# Shaping a minibinder against a Brevibacillus transcriptional regulator

A proline at the start of a helix offers its nonpolar ring at this site on a transcriptional regulator from an unclassified Brevibacillus. The binder is an 89-residue helical minibinder. Every structure and binding verdict here comes from computation, not experiment.

Target: MFGLGKSRTPLGKFLDQNRIMQKEVEQETKISNPIVTKACNDPNYIPSPSIQKKFLDFVRKKGWKQAKAHDLWPM

Starting binder: MSKEEKIKLFKEKLEKIKKYIKENGVNKEIISDFLDLAVLAIELKEMGESSEEEKEAYKEFLKFIEENEKELEKIKKNIDFEDFKKIFQ

That proline, the target's Pro49, meets Ala38 and Ile42 of the binder's second helix and Phe84 and Ile87 of its fourth. Each variant puts replacements into the template, the best binder so far, which changes only when a variant scores above it.

## I31W, L35W, N78Q

What do two tryptophans and a longer loop amide do? They score far below the template, with no reliable placement. Binder residues 31, 35 and 78 originally touch the target's Met75, Trp73 and Asn44, respectively. The big rings may crowd that surface.

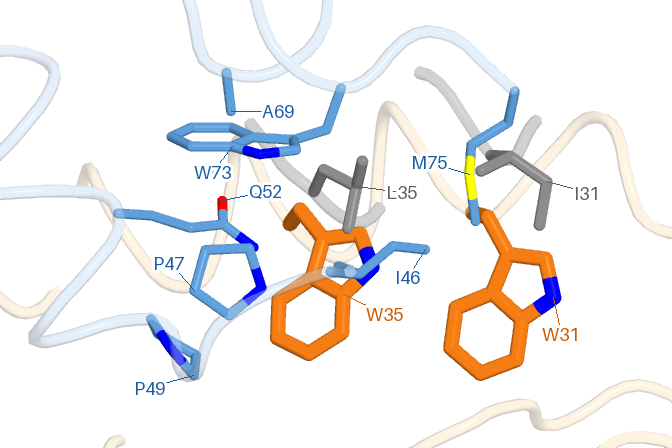
L35W and I31W near target Trp73 and Met75, with old side chains gray, new ones orange and target residues blue. Throughout, dashed lines are the polar contacts of just the one model drawn; the discussion ignores those that don't recur across predictions.

## L35F, V39T, D83L

How do phenylalanine, threonine and leucine fare? The set is predicted to be very harmful, leaving the binding mode uncertain. Binder Val39 normally rests against the target's Gln52, Lys53 and Leu56, where threonine's hydroxyl might lack a partner.

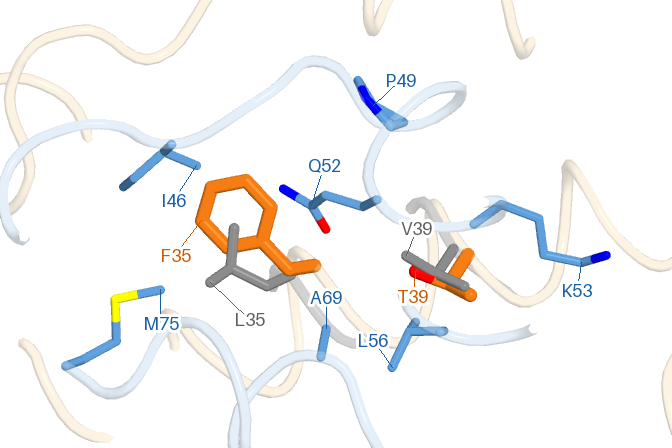
V39T and L35F with target Pro49, Gln52 and Leu56.

## E29D, V39D, D83E

What if all three replacements are acidic? The variant scores far below the template and cannot be placed with confidence. Two replacements conserve charge, so suspicion falls on V39D, which could bury a carboxylate beside target Leu56.

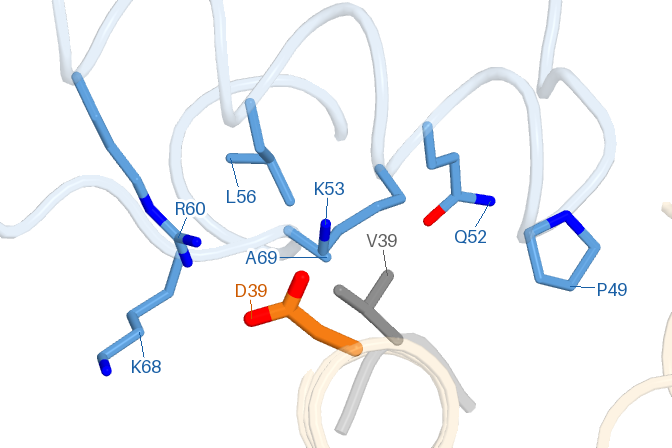
V39D with target Gln52, Lys53 and Leu56.

## D36S, I42V, E43D

What comes of shortening three second-helix side chains? This scores below the template. Binder Ser36 loses aspartate's hydrogen bonds to target Ala69 and His70, and binder Asp43 lacks the salt bridge to target Arg60. Binder Val42 keeps its neighbors and adds target Ser50, so lost polar reach seems the likelier cost.

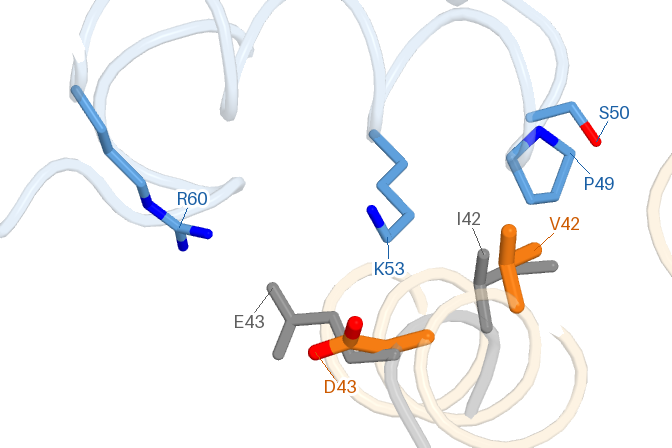
I42V and E43D with target Pro49, Lys53 and Arg60.

## S32E, D36S, I42L

And serine 36 alongside glutamate and leucine? The prediction is strongly harmful, with no dependable arrangement. Binder Ser32 and Asp36 both meet target His70 in the template, while binder Ile42 touches target Pro49 and Lys53, so two patches may suffer at once.

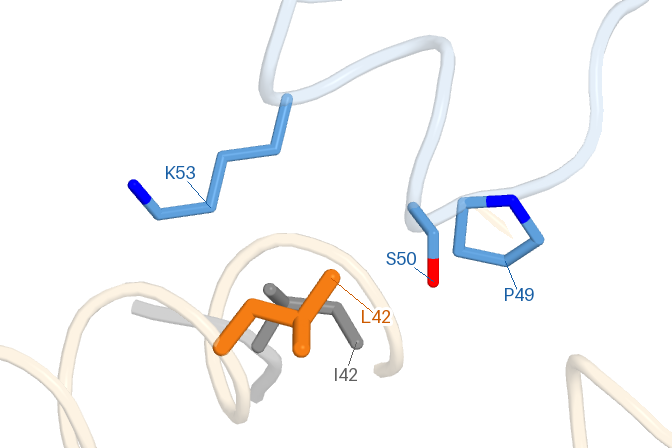
I42L with target Pro49, Ser50 and Lys53.

## I31E, D83E, I87V

Where do two glutamates and a valine leave us? Far below the template. Binder Glu31 still touches target Met75, perhaps a poor neighbor for a charge, and binder Val87 still reaches target Pro49. Binder residue 83 leaves target Ser48, however, and binder Lys76 loses target Ile46 and Met75.

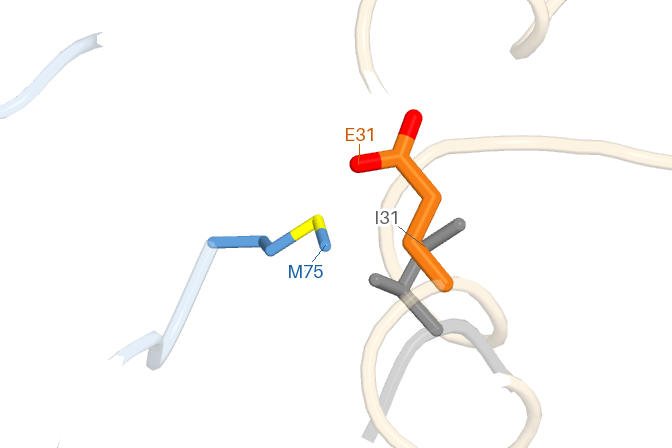
I31E beside target Met75.

## S32N, L35Y, D83Q

What about two amides and a tyrosine? They are predicted to be harmful. Binder Tyr35 trades target Trp73 for Ile46, Pro49 and Gln52, while binder Asn32 adds target Met75. The binder's Asp36, Val39 and Lys76 each lose some packing, which may outweigh those gains.

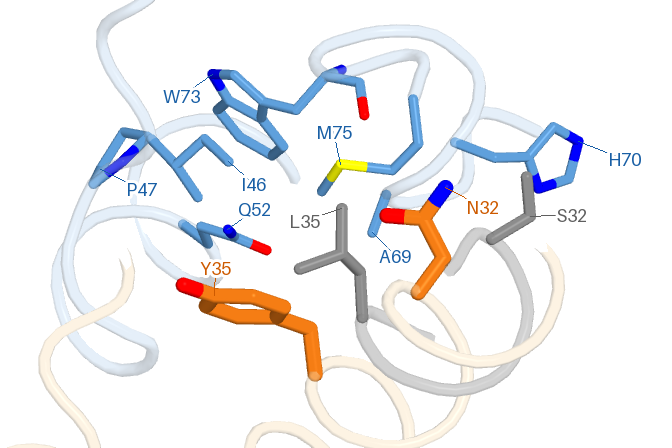
L35Y and S32N with target Ile46, His70 and Trp73.

## A38V, I75A, D83F

Does redistributing nonpolar bulk matter? The variant scores far below the template, its position unresolved. Binder Ala38 and Asp83 originally adjoin target Pro49 and Ser48, where larger groups may not fit. Trimming binder Ile75 could also loosen the fold.

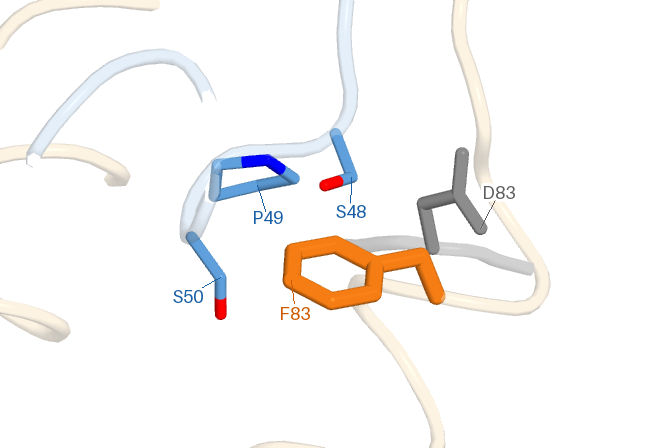
D83F with target Ser48, Pro49 and Ser50.

## D36Y, V39W, F84L

Suppose two aromatic side chains arrive and one leaves? That is predicted to be very harmful, and no trustworthy complex emerges. Plausibly, binder Tyr36 forfeits the hydrogen bonds around target His70, and binder Trp39 overfills the space by target Leu56.

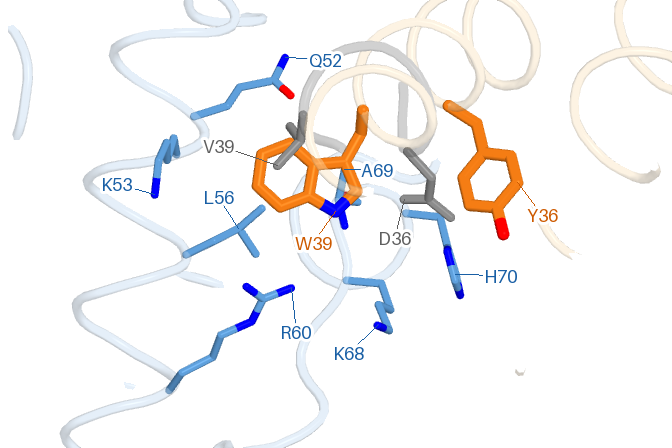
V39W and D36Y with target Leu56, Ala69 and His70.

## I65L, N78D

How much do two similar-sized replacements change? They score far below the template. Binder Asp78 loses asparagine's hydrogen bond to the target's Asn44 backbone, although binder Lys76 gains one there. Binder residue 65 has no lasting target contact. These shifts hardly explain so large a drop.

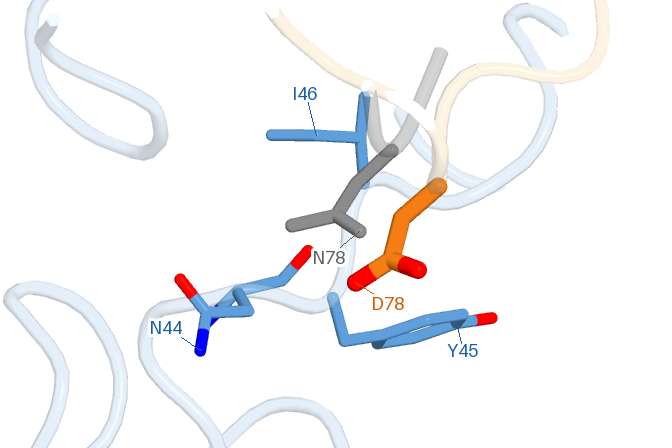
N78D with target Asn44, Tyr45 and Ile46.

## S32Q, A38G, L44M

What do glutamine, glycine and methionine bring to the second helix? The variant scores above the template and takes its place. Binder Gln32 hydrogen-bonds to target Gln52 and lies against His70 and Trp73. Binder Gly38 only grazes target Pro49, possibly making room for the binder's Leu35 and Val39, which now reach that ring. Binder Met44 stays off the interface, and binder Asp36 gives up its bonds to the target backbone. No single replacement can claim the gain.

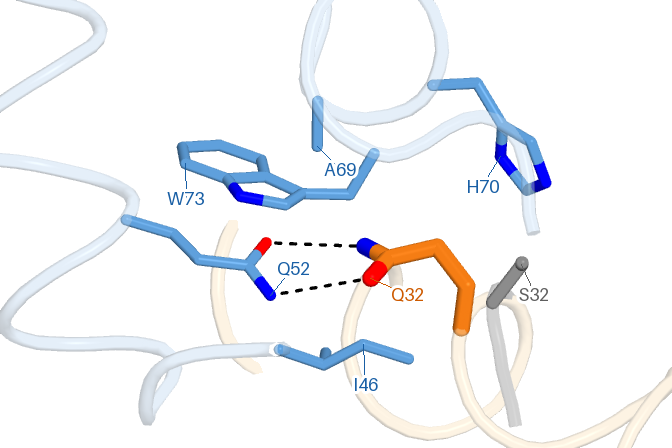
S32Q with target Gln52, His70 and Trp73.

## L35F, D36N, I87E

What follows from adding a ring and relocating an acid? The set is predicted to be harmless, scoring about level, and is not kept. The binder shifts: its Phe35 meets target Ile46 and Trp73, and its Glu87 hydrogen-bonds to target Ser48 and Ser50. Its Gln32 loses the bond to target Gln52, so gains and losses may cancel.

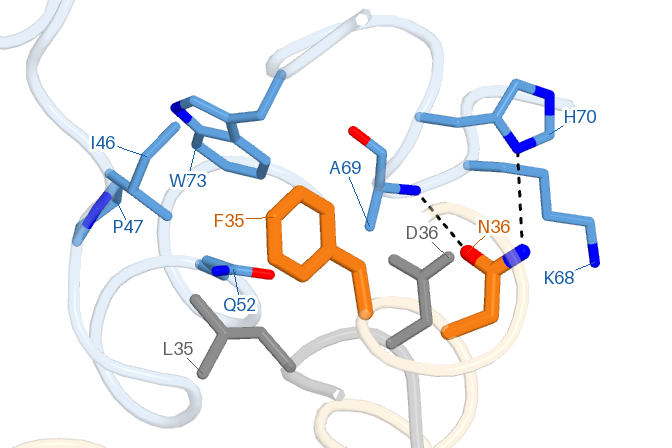
L35F and D36N with target Ile46, His70 and Trp73.

## E43P, E46K

Can proline and lysine stand in for two glutamates? They score far below the template, without a credible docking. The glutamates form salt bridges to target Arg60 and Lys53. Proline probably distorts the helix, and lysine would face a like charge.

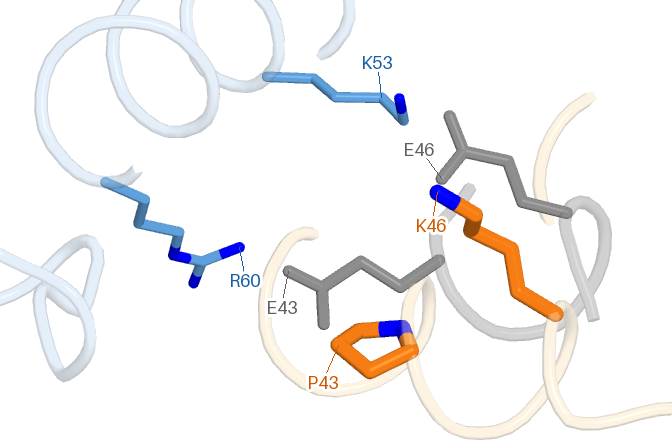
E43P and E46K with target Lys53 and Arg60.

## L35V, E46Y

How about valine paired with tyrosine? The pair is predicted to be very harmful. The binder moves, and neither new residue holds a target contact. Losing leucine's fit against target Pro49 and the salt bridge to target Lys53 probably contributes.

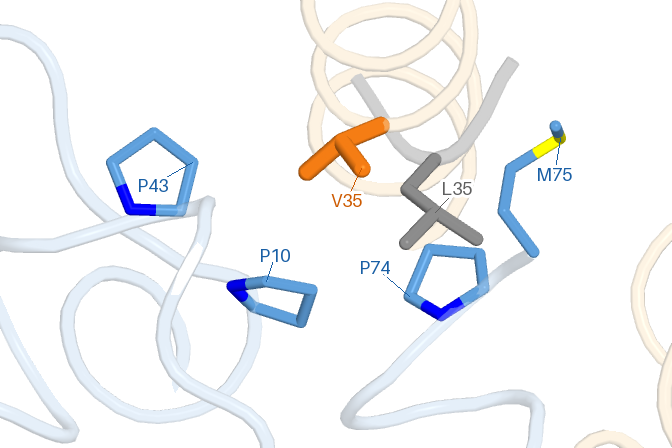
L35V with target Pro10, Pro43, Pro74 and Met75.

## I65L, K76F, N78D

What happens when an earlier pair returns with K76F? This variant scores above the template, and all three replacements carry forward. The binder's Phe76 loses lysine's contact with target Ile46, its Asp78 brushes target Lys38 and Tyr45, and its Ile79 gains target Pro47 and Ser48. The loop may settle differently, but the template has also changed since the pair's first test, so K76F cannot take sole credit.

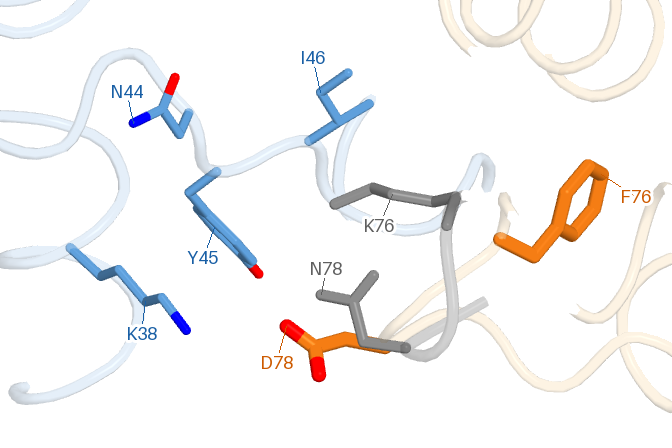
K76F and N78D with target Lys38, Tyr45 and Ile46.

## L35V, G38F, E43Y

How does the second helix take a valine and two aromatics? The result falls far below the template, with no convincing placement. Binder Phe38 could collide with target Pro49, and binder Tyr43 cannot keep the salt bridge to target Arg60.

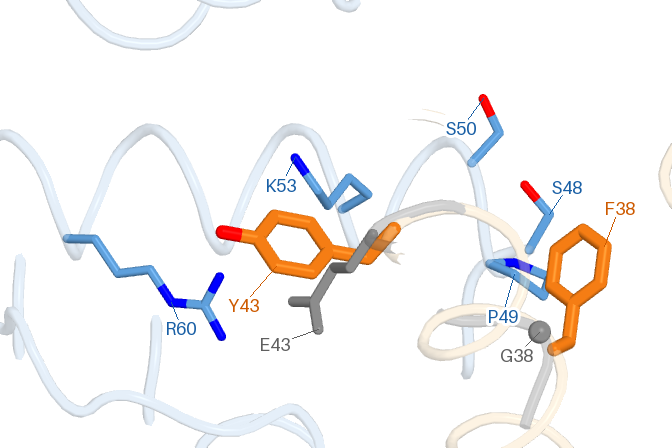
E43Y and G38F with target Pro49, Lys53 and Arg60.

## L37V, F76G

What does trimming two nonpolar side chains do? It is predicted to be helpful, and the variant becomes the template. Neither position steadily touches the target, so the effect seems indirect, perhaps through loop flexibility. The binder's Asp78 now leans on target Tyr45, its Asp80 backbone hydrogen-bonds to target Ser48, and its Asp83 bonds to target Ser50, while its Ile79 loses the recently gained contacts.

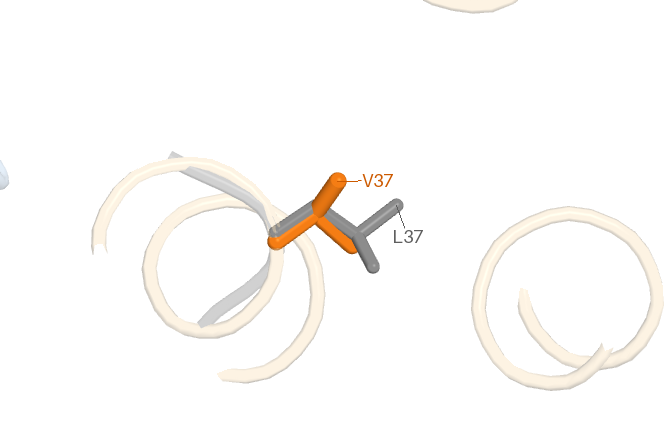
L37V, with no target residue near enough to draw.

## What this target wants

The best design carries S32Q, L37V, A38G, L44M, I65L, K76G and N78D. It scores far above the start, with a confidently predicted interface.

Final binder: MSKEEKIKLFKEKLEKIKKYIKENGVNKEIIQDFLDVGVLAIEMKEMGESSEEEKEAYKEFLKFLEENEKELEKIGKDIDFEDFKKIFQ

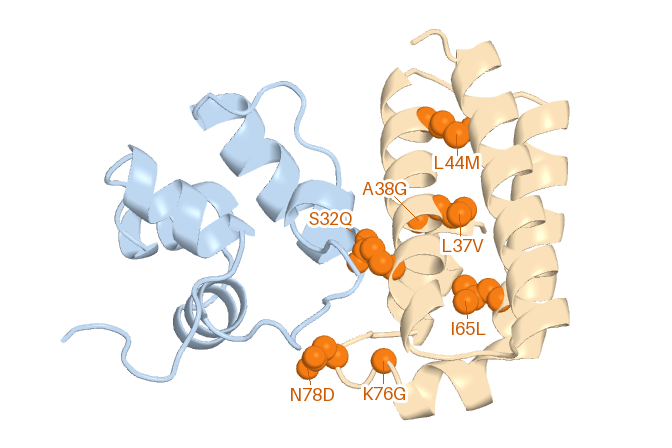
The final complex, target pale blue and binder pale orange, with side chains that differ from the start as orange spheres.

The predictions favor a nonpolar cradle for target Pro49, built from binder Leu35, Val39, Ile42, Phe84 and Ile87, with a tiny residue at 38. Around it they favor polar groups with enough reach: binder Gln32 and Asp36 for target Gln52 and His70, and binder Glu43 and Glu46 for target Arg60 and Lys53. The target's Ser48 and Ser50 take hydrogen bonds from the binder's loop backbone and Asp83.

They disfavor sets that put bulk at binder position 38, polarity or a large ring at 39, or anything tried other than glutamate at 43 and 46. Because every variant combines replacements, these preferences for individual positions remain inferences.